Edits to a minibinder against a Phocaeicola plebeius pyocin knob protein

The target is a pyocin knob domain-containing protein from Phocaeicola plebeius.

Target sequence: MDDKKYDSRYDGETTDKILDNAKAIMEQTTAEDGETVQVYDTDGVPHKVSKTELLKKSTLALPKLEDISSFVAINEAGNAVGLMTKEHVASVLAELMGTATLKNDGLMSKSGFLSAIGLNLEGDANNVKNGVYKFDSQQDNMPVNYGILVAFSCDGWIRMQLCAGGDNGLAYIRMHYNSWTSWKQI

Starting binder sequence: SSKFWKDIKKELMEMGFTEEQAKKIVKFLKKAPSKEIEEQYENGEISILQAILLLAMELMLAQN

Folding the sequences together gives this model.
């Protein structure tokens, strides 16, 4: 037995631990969630990083894009990663938000804006907010006892009201700038 | 034309505004694209009150 004996810096217990770790590496199975990934820094020093931390750092390093065509998405089952076009994402978000109603905010449909936005006028026409109102009985400061009121504002402090209906079927307009004018037939 | 805006001011005063109020309202209404409305009024197709309404609606739409 040639006796250029190597004198280890490690005792037998430490040597056995090193060999046990090497055996475990040889016999290892697929990693589970919460396990680590072996990485090396720029000096070649070994470190462990959790799978979660690796994914987090990968997303934080991503560049800011100006011209986007697609998004990375996870399916509902949580078991696949894929691409969604920006058009498909917009469609999904629009479906989740829904169309605006009198009770809930949402998107405005093209036809809904033109045909269905109406409130019941309940009270004094001098104090209404912008909108389209209907009324079926006399309200304060109206020139007719039923019909439709359109209230809107334009540049500056100018407000306008247009109404039509009643027994005569005529239309009326008034303006507000510091105070309301009388109703004038238009 | 100056006649159109003079008629706008006159109508605003007939609606009940003071001359000072009417001048300020005319200043705001002049921000609207008025060429077609002015032509319709001069051609007798609309009244001056209808022109005021149309100018105000143009301003409302331009705020979007």
């Amino acid at each position: 037995m040639d006796d250029k004996k190597y004198d280890s810096r490690y005792d037998g217990e430490t040597t056995d631990k090193i060999l046990d770790n090497a055996k475990a590496i040889m016999e290892q199975t697929t990693a589970e969630d919460g396990e680590t990934v072996q990485v090396y820094d720029t000096d070649g020093v070994p470190h462990k990083v959790s799978k979660t931390e690796l994914l987090k750092k990968s997303t934080l390093a991503l560049p800011k894009l100006e011209d986007i065509s697609s998004f990375v998405a996870i399916n509902e089952a949580g078991n696949a990663v894929g691409l969604m076009t920006k058009e498909h994402v917009a469609s999904v978000l629009a479906e989740l938000m829904g169309t605006a109603t009198l009770k809930n905010d949402g998107l405005m449909s093209k036809s809904g804006f033109l045909s269905a936005i109406g409130l019941n006028l309940e009270g004094d026409a001098n104090n209404v907010k912008n909108g389209v109102y209907k009324f079926d009985s006399q309200q304060d400061n109206m020139p007719v006892n039923y019909g439709i009121l359109v209230a809107f504002s334009c540049d500056g402090w100018i407000r306008m009201q247009l109404c039509a209906g009643g027994d005569n079927g005529l239309a009326y307009i008034r303006m507000h700038y510091n105070s309301w004018t009388s109703w004038k037939q238009i | 034309s100056s006649k159109f805006w003079k008629d706008i001011k006159k109508e605003l005063m007939e609606m009940g505004f003071t001359e000072e109020q009417a001048k300020k309202i005319v200043k705001f209404l002049k921000k609207a694209p008025s060429k077609e409305i002015e032509e319709q009024y001069e051609n007798g197709e609309i009244s001056i009150l209808q022109a005021i309404l149309l100018l105000a609606m143009e301003l409302m739409l331009a705020q979007n």

All structures and changes in binding described here are computational predictions, and none has been confirmed by measurement.

With F to V at position 17 of the binder, predicted binding weakens sharply. In the parent sequence, meaning the best design so far, this loop residue rests against target M175, Y177 and T181. The variant cannot be placed on the target with confidence. Valine is probably too short to cover the surface that the aromatic ring spans, and F17 is kept.

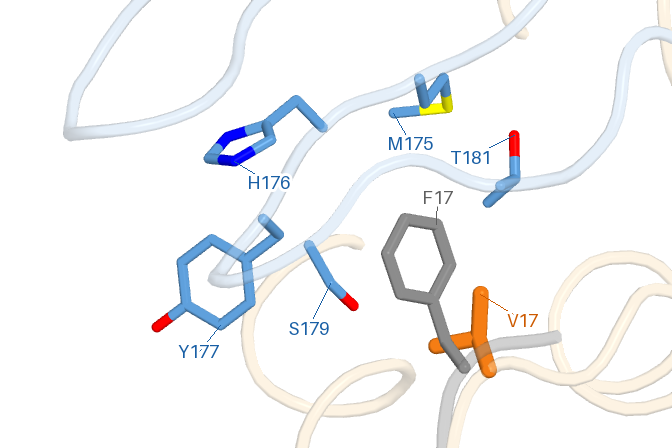
F to V at position 17, overlaid on the parent pose near target M175, Y177 and T181, with the old side chain gray, the new one orange and target residues blue. The close-ups each come from a single predicted structure, whose polar contacts are dashed; some don't hold up in repeat predictions, and the text doesn't count them.

The variant with L to I at position 12 is predicted to underperform the parent sequence by a wide margin. L12, in helix 1, touches target M175, whereas the variant has no reliable binding geometry. The two side chains are equal in size and both nonpolar, so branching next to the backbone may be what spoils the fit. The edit is dropped.

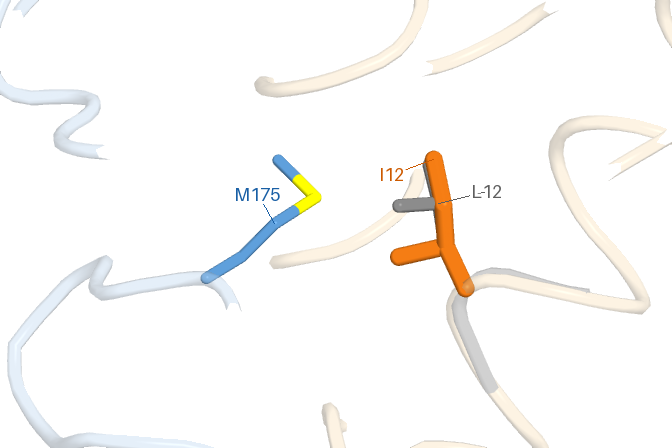
L to I at position 12, overlaid on the parent pose beside target M175.

The modelled interface after Q to M at position 63 is plausibly less stable. Q63, at the end of helix 4, lies against target C154. Methionine replaces its polar amide with a nonpolar thioether, but the variant's placement is uncertain and the contacts offer no explanation. Q63 stays.

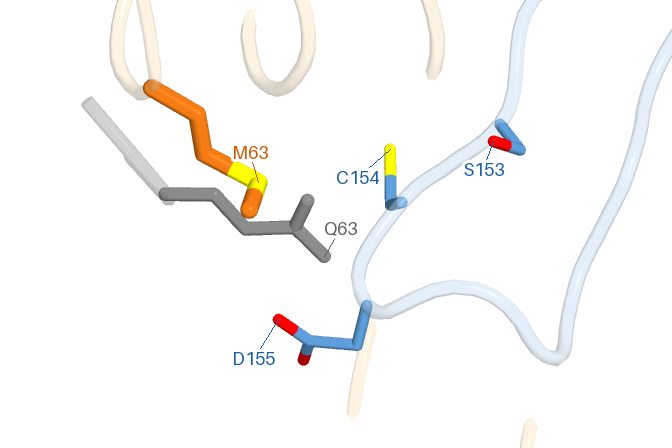
Q to M at position 63, with target S153, C154 and D155.

With F to Q at position 28, binding is expected to weaken greatly. F28, in helix 2, makes a nonpolar contact with target I158, and no dependable pose emerges for the variant. A polar amide is presumably a poor partner for that hydrocarbon side chain. The parent sequence is unchanged.

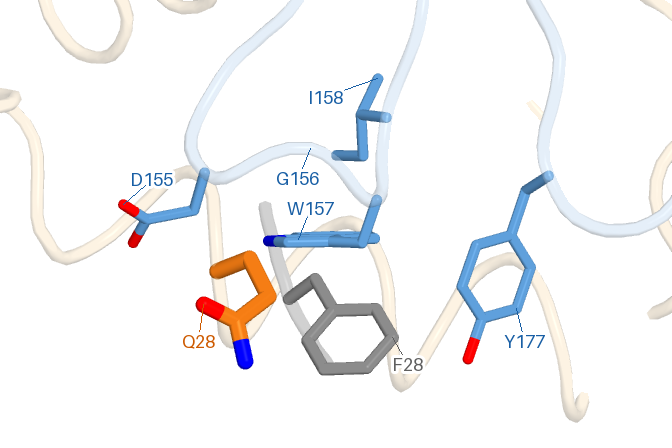
F to Q at position 28, with target D155, W157, I158 and Y177.

The variant with M to W at position 60 falls below the parent sequence in the prediction. Both side chains reach from helix 4 to target F152, and the variant adds contacts from binder F17 to target H176 and from binder L53 to target M160. These contacts do not explain the decline, although the rigid indole may fit less comfortably than flexible methionine. M60 is retained.

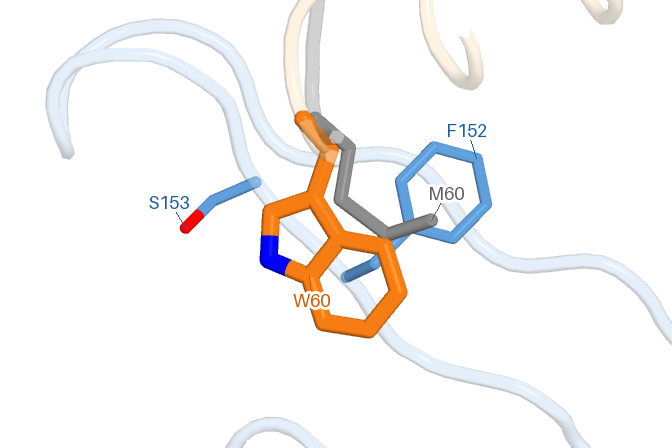
M to W at position 60, with target F152 and S153.

After A to W at position 56, the computed interface is plausibly far less stable. The methyl group of A56, in helix 4, sits against target C154 and M160. The variant finds no convincing placement, which suggests that this space cannot accommodate the fused rings of tryptophan. The edit is discarded.

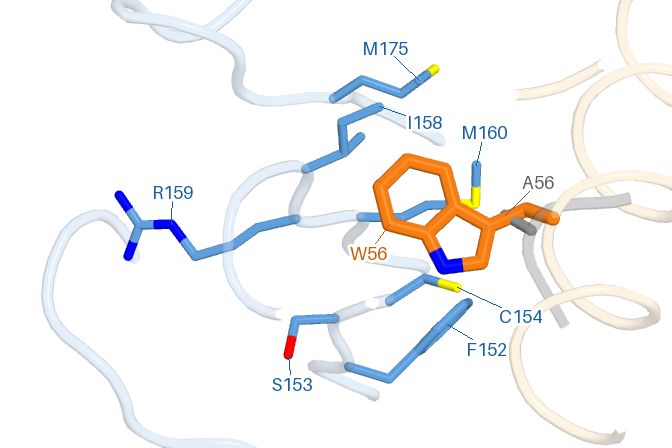
A to W at position 56, with target F152, C154, I158 and M160.

With I to L at position 52, predicted binding holds steady. Either side chain in this helix 4 position meets target M175, so the contact appears to tolerate both shapes. Binder L53 gains a contact with target M160, and binder Q63 one with target D155, without evident benefit. The parent sequence keeps I52.

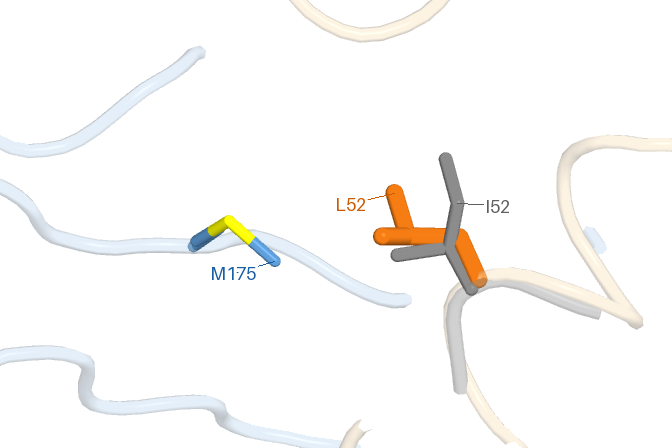
I to L at position 52, with target M175.

The variant with L to I at position 49 is predicted to fall far short of the parent sequence. L49, in helix 4, nestles among target I173, K184 and I186, while the variant cannot be docked reliably. As at position 12, the shape of leucine seems to matter beyond its hydrophobicity, and its greater preference for helices may contribute. L49 remains.

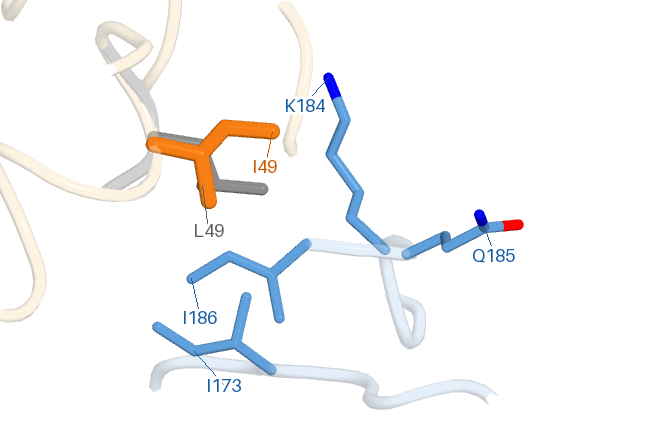
L to I at position 49, overlaid on the parent pose near target I173, K184 and I186.

The predicted interface after M to Y at position 15 is plausibly much less stable. M15, in helix 1, lies against target M175 and T181, and the variant's position on the target is unresolved. A stiff phenol ring may be unable to follow the surface as a flexible chain can. The edit is not carried forward.

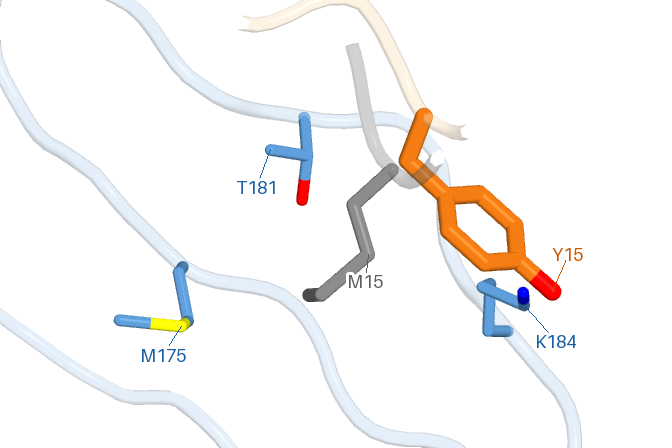
M to Y at position 15, overlaid on the parent pose near target M175, T181 and K184.

With E to D at position 11, computed binding weakens severely. E11, in helix 1, forms a salt bridge with target K184, and the variant yields no trustworthy pose. Aspartate keeps the charge but is one methylene shorter and less suited to a helix, so it may fail to reach the lysine. E11 is kept.

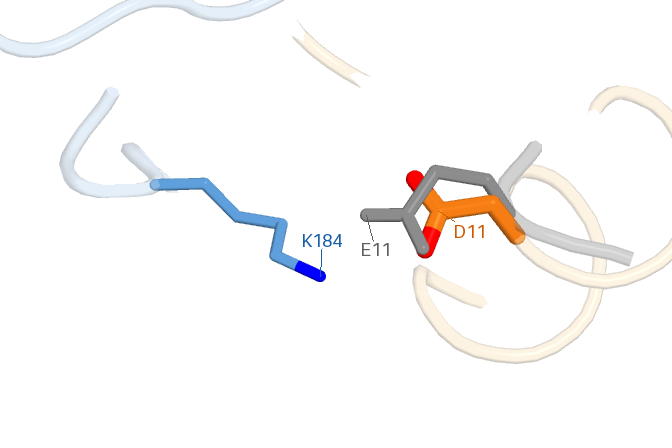
E to D at position 11, overlaid on the parent pose beside target K184.

The variant with A to F at position 56 is predicted to roughly match the parent sequence. The ring keeps alanine's contacts with target C154 and M160 and extends to F152, S153 and I158. Binder F17 also gains target H176, and binder F28 gains target C154. However, the salt bridge from binder K31 to target D155 disappears, as do the contacts of binder M57 with target F152 and binder L59 with target C154. Gains and losses appear to cancel, and the edit is not adopted.

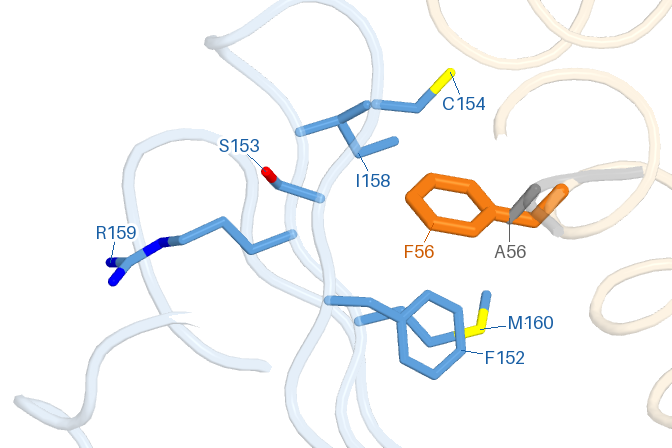
A to F at position 56, with target F152, S153, C154, I158 and M160.

After A to G at position 56, the modelled interface is plausibly more stable. Where alanine presses on target C154 and M160, glycine only grazes these residues and F152. Removing the methyl group may let helix 4 settle more comfortably. On that reading, phenylalanine offsets its bulk with new contacts, whereas tryptophan is too large to do so. This variant becomes the parent sequence.

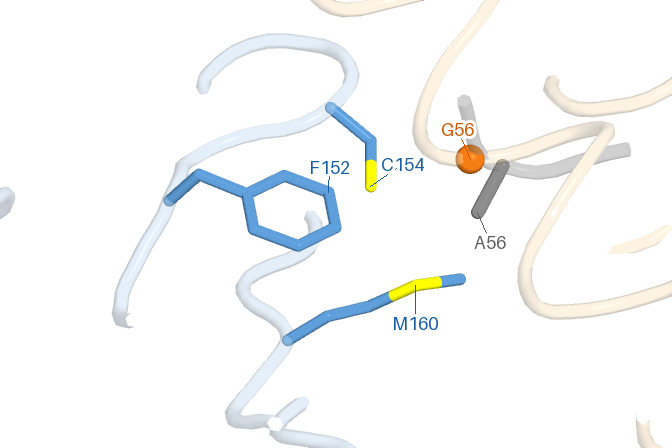
A to G at position 56, with target F152, C154 and M160.

With F to I at position 28, predicted binding improves. In the parent sequence, which now carries G56, F28 touches target D155 and I158, whereas isoleucine meets W157 and I158. Binder I25 gains a contact with target M175 as binder M15 loses its own. Also lost are the hydrogen bond from binder Q21 to the target Y177 backbone and the salt bridge from binder K31 to target D155. A better match of nonpolar surfaces may outweigh these losses, consistent with the poor result for glutamine here. I28 joins G56 in the parent sequence.

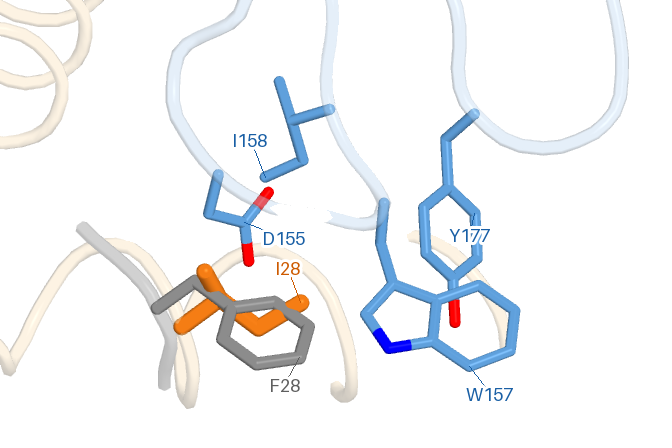
F to I at position 28, with target D155, W157, I158 and Y177.

The variant with Q to G at position 63 is computed to be about level with the parent sequence. Q63 at this stage forms a hydrogen bond with the backbone of target C154, while glycine makes no persistent contact. The bond thus seems dispensable, and loss of the amide alone is unlikely to explain the earlier methionine result. Q63 is retained.

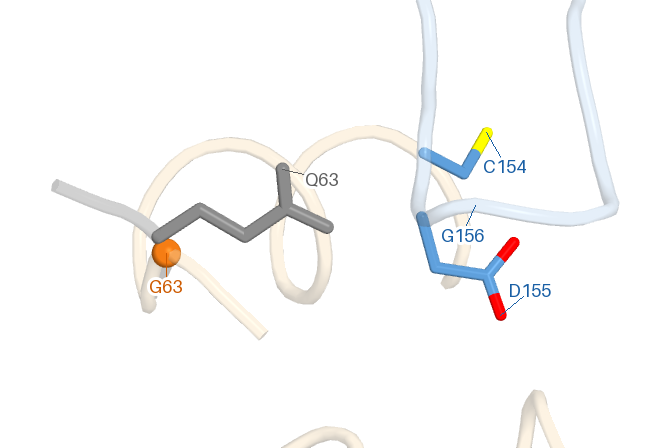
Q to G at position 63, with target C154, D155 and G156.

The predicted interface after I to V at position 25 is plausibly more stable. In helix 2, valine preserves isoleucine's contacts with target I158 and Y177 but no longer reaches M175. Binder M15 gains contacts with target R174 and K184, along with a hydrogen bond between its backbone and that of target S182. Binder L53 loses contact with target F152, and binder Q63 loses its hydrogen bond to target C154. The smaller side chain may allow a shift that seats helix 1 more closely. The edit is kept.

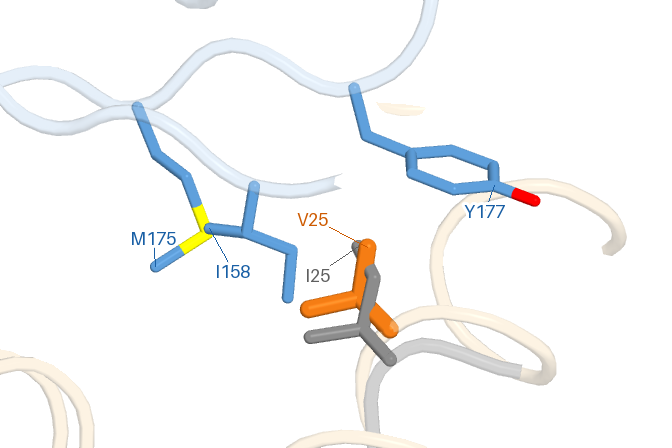
I to V at position 25, with target I158, M175 and Y177.

The best design overall combines I to V at position 25, F to I at position 28 and A to G at position 56. It is predicted to bind far better than the starting design, and its interface is modelled with confidence.

Final binder sequence: SSKFWKDIKKELMEMGFTEEQAKKVVKILKKAPSKEIEEQYENGEISILQAILLLGMELMLAQN

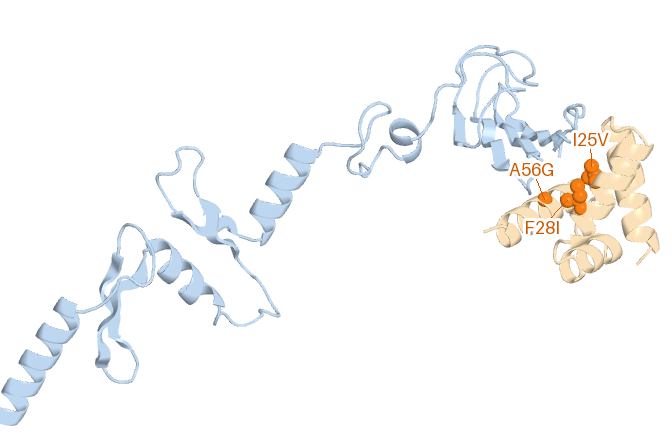
The final complex, with the target pale blue, the binder pale orange and the side chains that differ from the start as orange spheres.

The predictions favor a largely nonpolar binding face with closely fitted side chains. At binder position 17 they favor phenylalanine, spread over target M175, H176, Y177 and T181. Leucine is preferred at position 12, against target M175, and at position 49, among target I173, K184 and I186. Flexible methionine suits position 15, near target R174, T181 and K184, and position 60, on target F152; in the final model these residues also form backbone hydrogen bonds with target S182 and C154, respectively. Glutamate at position 11 supplies the charge and reach to pair with target K184.

The predicted gains come from smaller residues: valine at position 25 and isoleucine at position 28, on the patch formed by target W157, I158 and Y177, and glycine at position 56. Leucine at position 52 and glycine at position 63 are tolerated. The predictions disfavor shortening to aspartate at 11 or valine at 17, isoleucine at 12 or 49, polar glutamine at 28, tyrosine at 15, tryptophan at 56 or 60, and methionine at 63.